Target, the bacterial folate-pathway enzyme 7,8-dihydroneopterin aldolase: MMLELTQCLKANDPPRLRASETLYVIRLKNCAFYANHGVFDEEKALGQRFHVDVELHVNALQSLENDDIRGTIDYGAVFAAIERIVSGQRRFLIEALALDMAKALCHRFTQVEAAQVTIRKPNAPIRGVLDYVEVEVRWPFA

Starting design, a 72-residue minibinder: GRIITAKEILEYLEKNPSKEAKEFFKQQLRELLREAGSLPARKLIEAIDSMTDEELARAIEGAQKILEKRRQ

Predicted structure:
């Protein structure tokens, strides 16, 4: 593993406690939305429920050192960010929707080093019996 | 025929917040989805009992649009 010179001056050695290392995880679970994503024309017309899990890997060393509330992540803002995306541009693939969300979360919250977004489609139009279709996307990619 | 919009349905339910009113619209959606008959429609029937008022109203409008288009 390689560190930038500037990061080395702030991170301790050995090569484990670095500026980019996750200090804690935030999860929003089972966020429910109704939207029109999907490949079928009748999914566009009828809509269906989608459930979203979000897992944020947070590096907040500076905010922890300073006890700085401005460095914390507002869970309501996280929910609003995914809600805006699910209510926005219709996607054919829920994988694409999940990627949009994961990227947006990392962009909006600079303390977030990685986001994992899971989307469940319990009423997926599939011949057969199942509880739901689920996709999971992680950003950035490993 | 005239499509009853999701806004009209939701306004009705807000003014008439009874179990009977909501069950009436759930039954209307069931009938619309059975008539549509497609795979997405049949799967959505399974979700009706858990729908919020807004979800129910939106689904009813969408189902009407499907069936109106078929009357061509």
């Amino acid at each position: 593993m390689m560190l930038e010179l500037t990061q080395c001056l702030k991170a301790n050695d050995p090569p484990r406690l670095r500026a980019s290392e996750t200090l804690y995880v935030i999860r929003l679970k089972n966020c429910a939305f109704y939207a029109n994503h999907g490949v079928f024309d009748e999914e566009k017309a009828l809509g269906q429920r989608f459930h979203v899990d979000v897992e944020l890997h947070v590096n907040a060393l500076q905010s922890l050192e300073n006890d700085d509330i401005r460095g914390t992540i507002d869970y309501g803002a996280v929910f609003a960010a995914i809600e805006r995306i699910v209510s926005g541009q219709r996607r054919f693939l829920i994988e694409a929707l999940a990627l949009d969300m994961a990227k947006a979360l990392c962009h909006r919250f600079t303390q977030v080093e990685a986001a994992q977004v899971t989307i469940r489609k319990p009423n997926a139009p599939i011949r057969g019996v199942l509880d739901y279709v689920e996709v999971e996307v992680r950003w950035p990619f490993a | 025929g005239r499509i009853i919009t999701a806004k009209e349905i939701l306004e009705y339910l807000e003014k008439n917040p009874s179990k009977e009113a909501k069950e009436f619209f759930k039954q209307q959606l069931r009938e619309l989805l059975r008539e549509a008959g497609s795979l997405p429609a049949r799967k959505l029937i399974e979700a009706i009992d858990s729908m919020t008022d807004e979800e129910l109203a939106r689904a009813i409008e969408g189902a009407q649009k499907i069936l109106e288009k078929r009357r061509q």

The site on the target spans a helical stretch (E42, E43, A45, L46), strand residues including Y34, Q48 and R49, and loops carrying N36, F40 and the segment from N123 to G128. The binder meets it mainly with helices 3 and 4, plus L33 from helix 2. Every structure and binding outcome here comes from computational prediction, and none is measured.

## Design 1: E55D

Binder E55, in helix 4, rests against target Y34 and forms a salt bridge with target R49. With aspartate there, predicted binding is greatly reduced, and no reliable pose emerges. The charge is the same, so the likely problem is reach: the side chain is one methylene shorter.

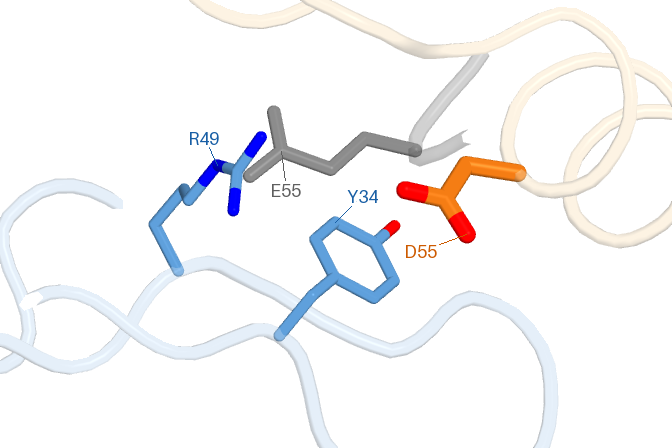
E55D beside target Y34 and R49, with the old side chain gray, the new one orange and target residues blue. Each close-up shows one of several predicted models, with close polar atoms joined by dashes; the text counts only contacts that most of the models share.

## Design 2: I66T

In helix 4, binder I66 lies against target E42, A45 and L46. The threonine variant scores far below the running best, and its placement is uncertain. Threonine keeps the branched shape but is smaller and polar, probably a poor cover for this nonpolar patch.

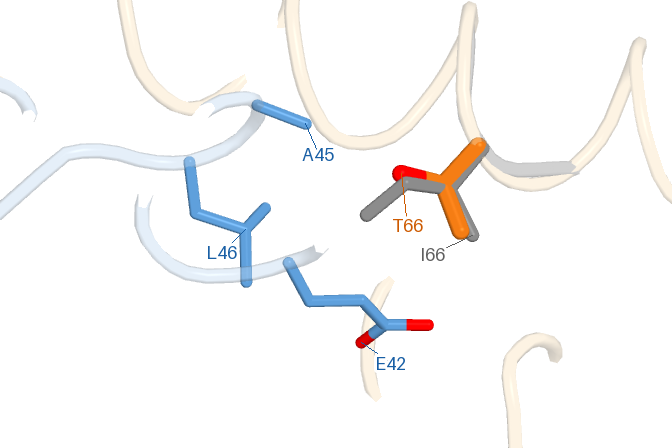
I66T, laid onto the earlier design's pose, with target E42, A45 and L46.

## Design 3: G62Y

Binder G62, also in helix 4, only grazes target A45 and L46. This design is expected to be a much weaker binder, with no well-defined complex. The target helix may pass too close to leave room for a ring.

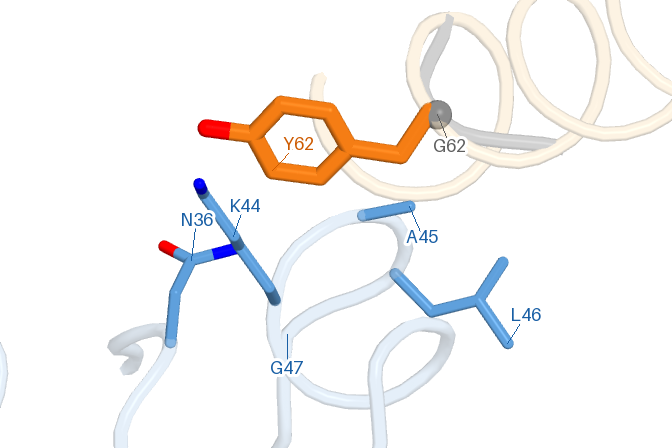
G62Y, overlaid on the earlier design's pose, near target A45, L46 and G47.

## Design 4: P40V

Binder P40, early in helix 3, sits against target F40, E42 and P125. Predicted binding is greatly improved, and this becomes the running best. Valine keeps those contacts and adds target E43. Its branched, nonpolar side chain plausibly fills the space better, and its backbone NH may also steady the helix.

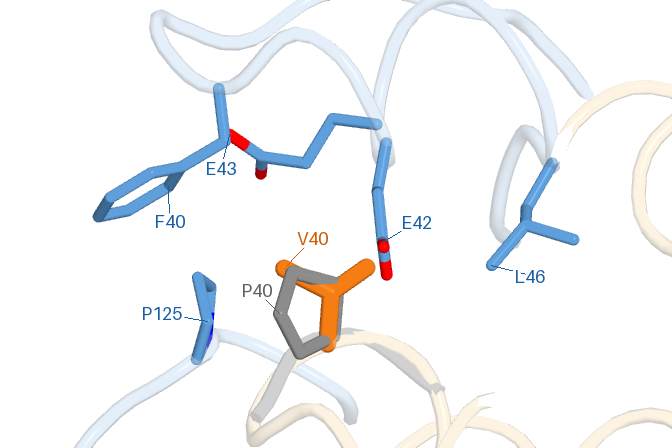
P40V among target F40, E42, E43 and P125.

## Design 5: A63F

Binder A63, in helix 4, makes only glancing contact with target L46. Phenylalanine scores far below the running best, and the prediction settles on no pose. As at neighboring position 62, a light contact may signal a tight gap that cannot take a ring.

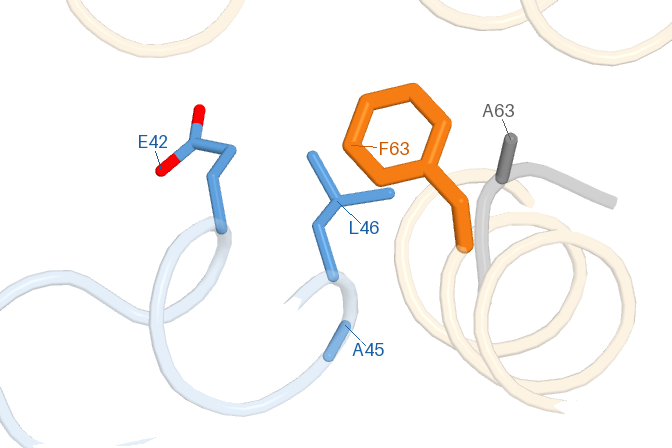
A63F near target E42, A45 and L46.

## Design 6: S38D and M51Q

Both binder residues are in loops: S38 hydrogen-bonds to target E42, and M51 brushes target Y34 and R49. Predicted binding falls sharply, leaving no dependable pose. Aspartate would put a negative charge beside E42, a plausible cause, though M51Q may contribute.

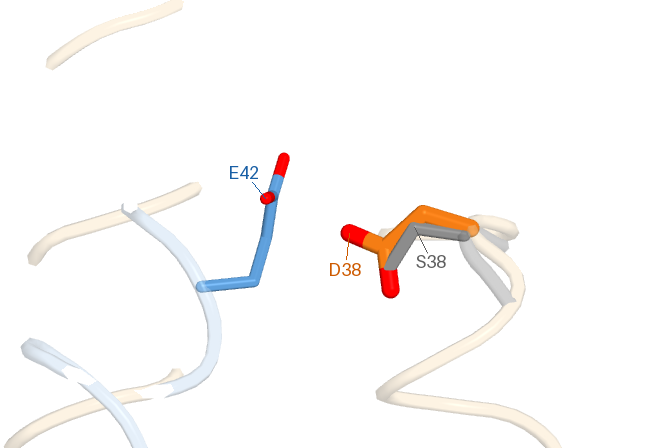
S38D next to target E42.

## Design 7: V40I and E46P

In helix 3, binder V40 contacts target F40, E42, E43 and P125, while binder E46 just reaches target N123. The pair is expected to give a weaker binder. I40 keeps the same partners, and P46 has no steady target contact. A proline inside the helix may distort it, but the extra bulk of isoleucine cannot be ruled out.

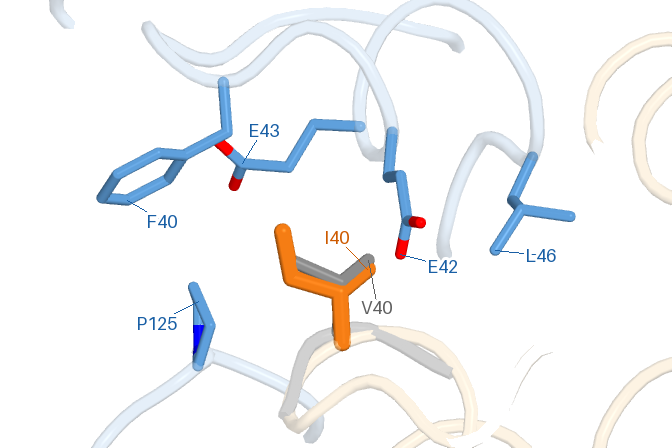
V40I with target F40, E42, E43 and P125.

## Design 8: L39F and R58Q

Binder L39, in helix 3, lies on target P125, I126 and R127, and binder R58, in helix 4, hydrogen-bonds to target N36. Predicted binding is reduced. F39 keeps the same partners, while Q58 gives up the N36 bond and rests on target Y34. Binder K43 also loses its hydrogen bonds to target N123 and G128. These losses may explain the decline, though either substitution could be responsible.

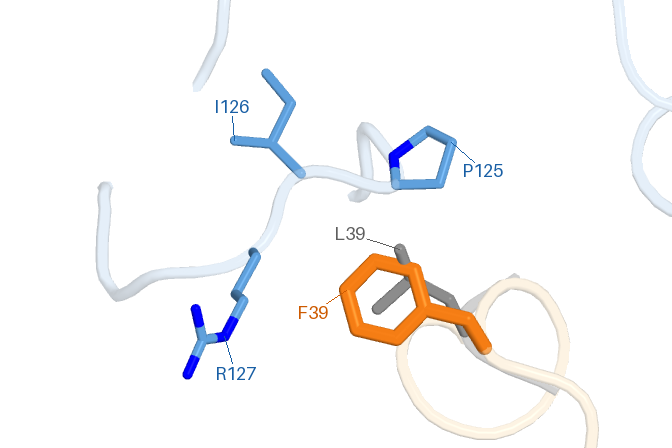
L39F against target P125, I126 and R127.

## Design 9: S18T and E46Q

Binder S18 is a loop residue with no steady target contact, and binder E46 lightly touches target N123. This design scores above the running best and replaces it, so T18 and Q46 join V40. T18 stays clear of the target and Q46 still only grazes N123, so the contacts do not explain the predicted gain.

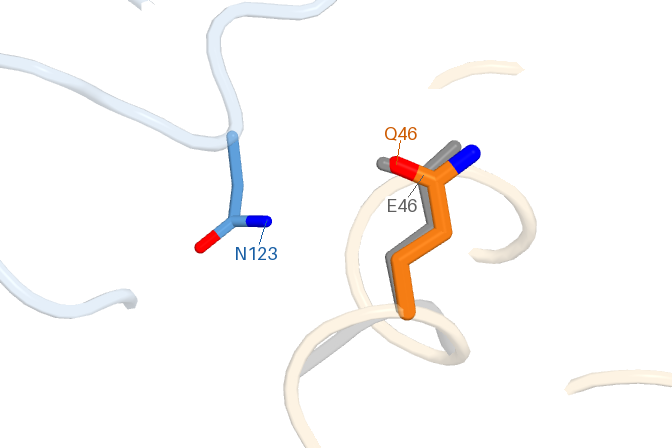
E46Q near target N123.

## Design 10: A47Q and A59F

Binder A47, in helix 3, skims target N123, and binder A59, in helix 4, skims target Y34 and L46. The result is expected to be a much weaker binder. New contacts do form: Q47 hydrogen-bonds to the backbone of target G47 and R49 and lies against target Q48, while F59 presses on target L46. However, binder V40 loses target E43, and binder K43 stops packing against target N123. The larger side chains may shift the binder out of its fit.

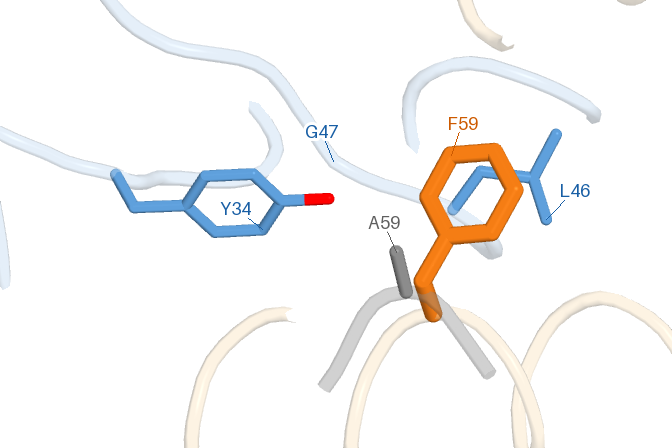
A59F with target Y34, L46 and G47.

## Design 11: K43R and R58E

Binder K43, in helix 3, lies against target N123, bonds to it through a backbone hydrogen bond, and also hydrogen-bonds to the backbone of target I126 and G128. Binder R58 bonds to target N36. Predicted binding drops steeply, with no trustworthy pose. Arginine's broad, flat tip may not fit a loop that holds lysine's compact amine, and glutamate reverses the charge at 58. Their effects cannot be separated.

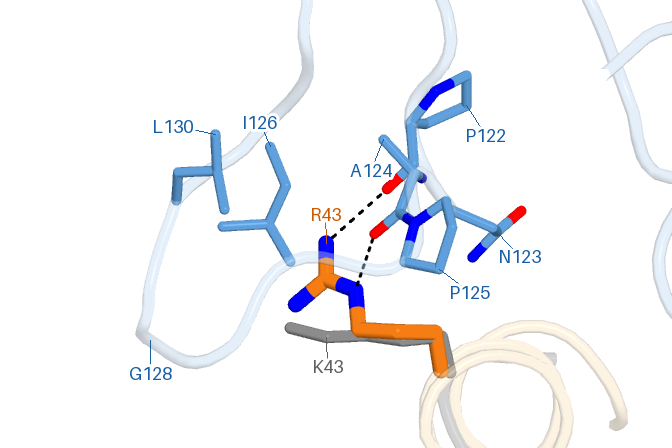
K43R at the target loop containing N123, I126 and G128.

## Design 12: A41L and A47L

These binder alanines, both in helix 3, touch the target lightly: A41 at E42 and L46, and A47 at N123. The double leucine variant scores far below the running best and has no settled placement. Crowding at one or both positions is a likely cause, consistent with the earlier design carrying Q47.

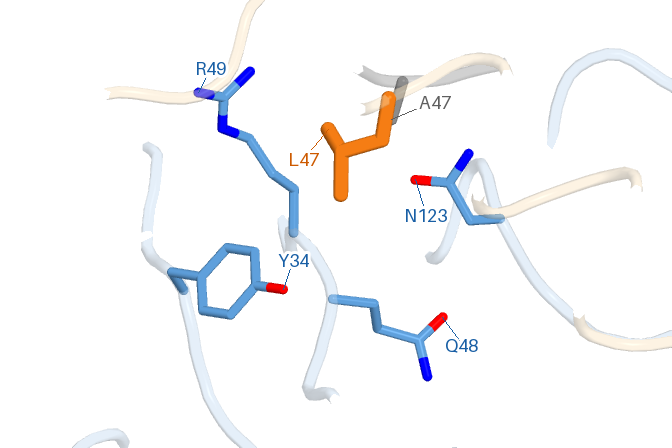
A47L near target Q48, R49 and N123.

## Design 13: L33E and A41S

Binder L33, in helix 2, packs against target L46, while binder A41 grazes target E42 and L46. Predicted binding is much reduced, and the pose is unresolved. Both substitutions bring polar groups toward a leucine that cannot hydrogen-bond with them through its side chain, which probably makes burial costly.

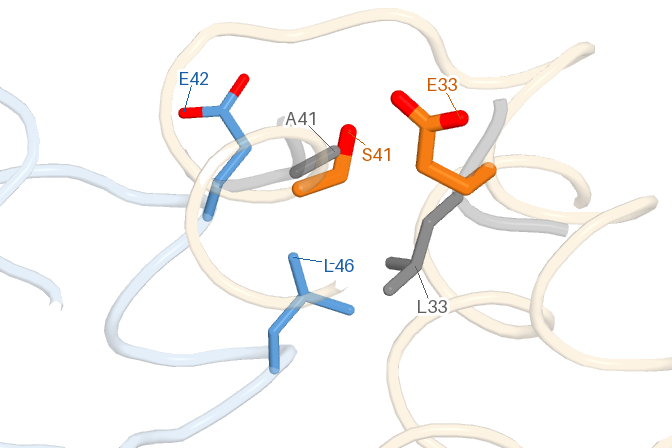
A41S and L33E with target E42 and L46.

## Design 14: L33Y and L44H

Binder L33 contacts target L46, and binder L44, in helix 3, contacts target L46 and Q48. This design is expected to be a far weaker binder, and no convincing complex forms. Replacing both leucines with rigid, partly polar rings may spoil the close fit around L46.

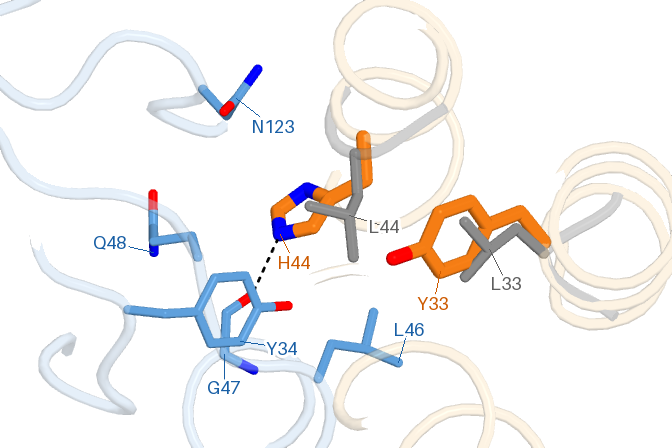
L44H and L33Y around target L46 and Q48.

## Design 15: L33Y and A59G

Binder L33 rests on target L46, and binder A59 brushes target Y34 and L46. The design scores below the running best. Y33 and G59 keep the same partners, while packing against target N123 passes from binder K43 to binder L44. Tyrosine may fit less well, or glycine may loosen helix 4. Since Y33 is compatible with a pose here, L44H probably contributed to the larger loss in design 14.

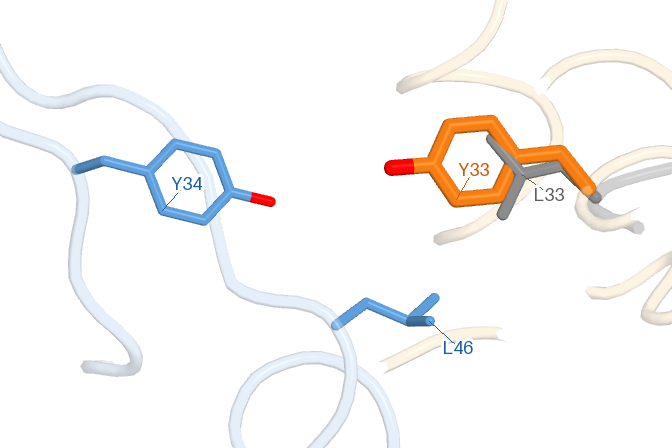
L33Y with target Y34 and L46.

## Design 16: L33H and E55K

Binder L33 covers target L46, and binder E55 lies on target Y34 while pairing with target R49. Predicted binding is heavily reduced, with no credible pose. Lysine would turn the salt bridge into repulsion, which fits the sensitivity seen with E55D, although histidine beside L46 may add to the loss.

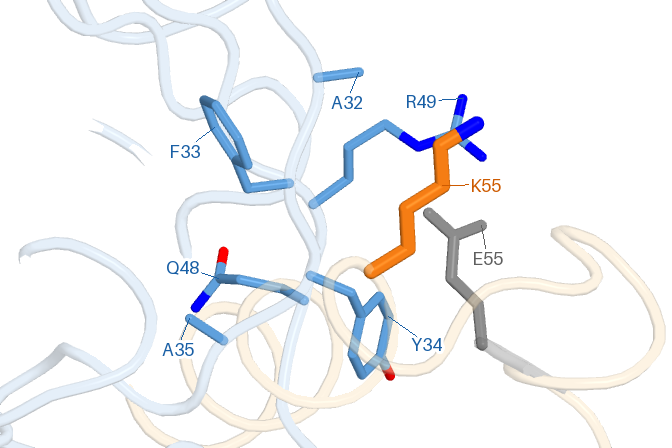
E55K, laid onto the earlier design's pose, near target Y34, Q48 and R49.

## Design 17: A36I and E54Y

Neither binder A36, in helix 2, nor binder E54, in helix 4, has a steady target contact. Predicted binding is improved, making this the running best. I36 now grazes target L46 and Y54 grazes target Y34, while binder K43 no longer packs against target N123 but keeps its hydrogen bonds. The larger side chains may extend nonpolar cover at the interface rim, though the contacts are light and neither substitution is tested alone.

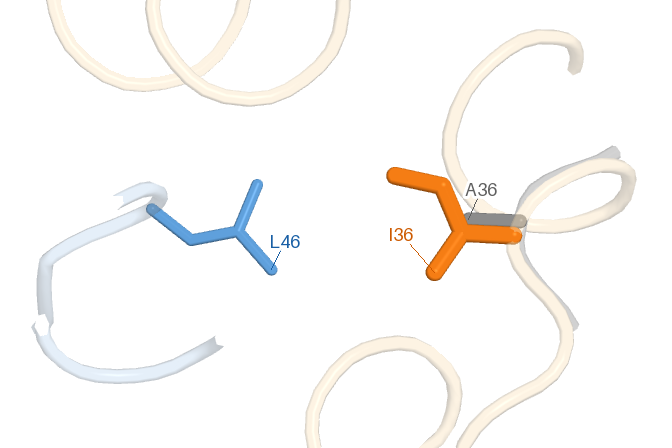
A36I near target L46.

## The overall best

Design 17 is the best overall, carrying S18T, A36I, P40V, E46Q and E54Y. It is expected to be a much stronger binder than the starting design, and its interface is predicted with confidence.

Final sequence: GRIITAKEILEYLEKNPTKEAKEFFKQQLRELLREIGSLVARKLIQAIDSMTDYELARAIEGAQKILEKRRQ

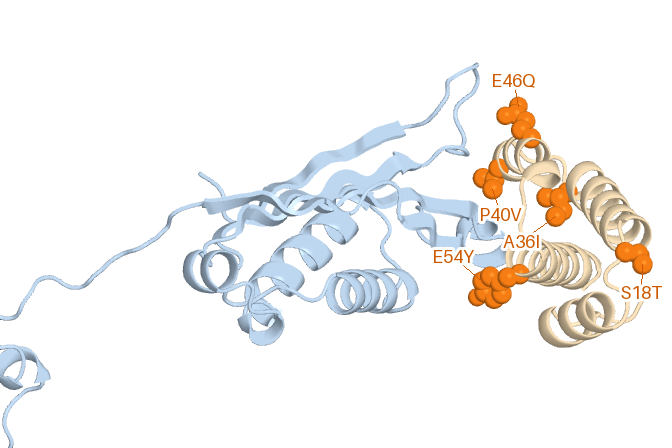
The final complex, with the target pale blue, the binder pale orange and side chains that differ from the start as orange spheres.

## What this target wants

The predictions favor nonpolar cover for target L46, supplied by binder L33, L44 and I66. They also favor valine over proline at binder position 40, against target F40, E42, E43 and P125, the only gain traced to a single substitution. Beside it, binder L39 lies along target P125 to R127.

The favored polar contacts are binder E55, long and acidic enough to pair with target R49; binder K43, bonding to the target loop from N123 to G128; and binder R58, reaching target N36. Binder S50 adds a backbone hydrogen bond to target R49. The evidence for K43 and R58 comes only from paired substitutions, as does the support for T18, Q46, I36 and Y54.

The predictions argue most clearly against aromatic rings at binder positions 62 and 63, a shorter acid at 55 and a small polar residue at 66. Paired substitutions also suggest keeping alanine at binder positions 41, 47 and 59, and avoiding polar groups against target L46, an acid beside target E42, a positive charge facing target R49 and proline in the middle of helix 3.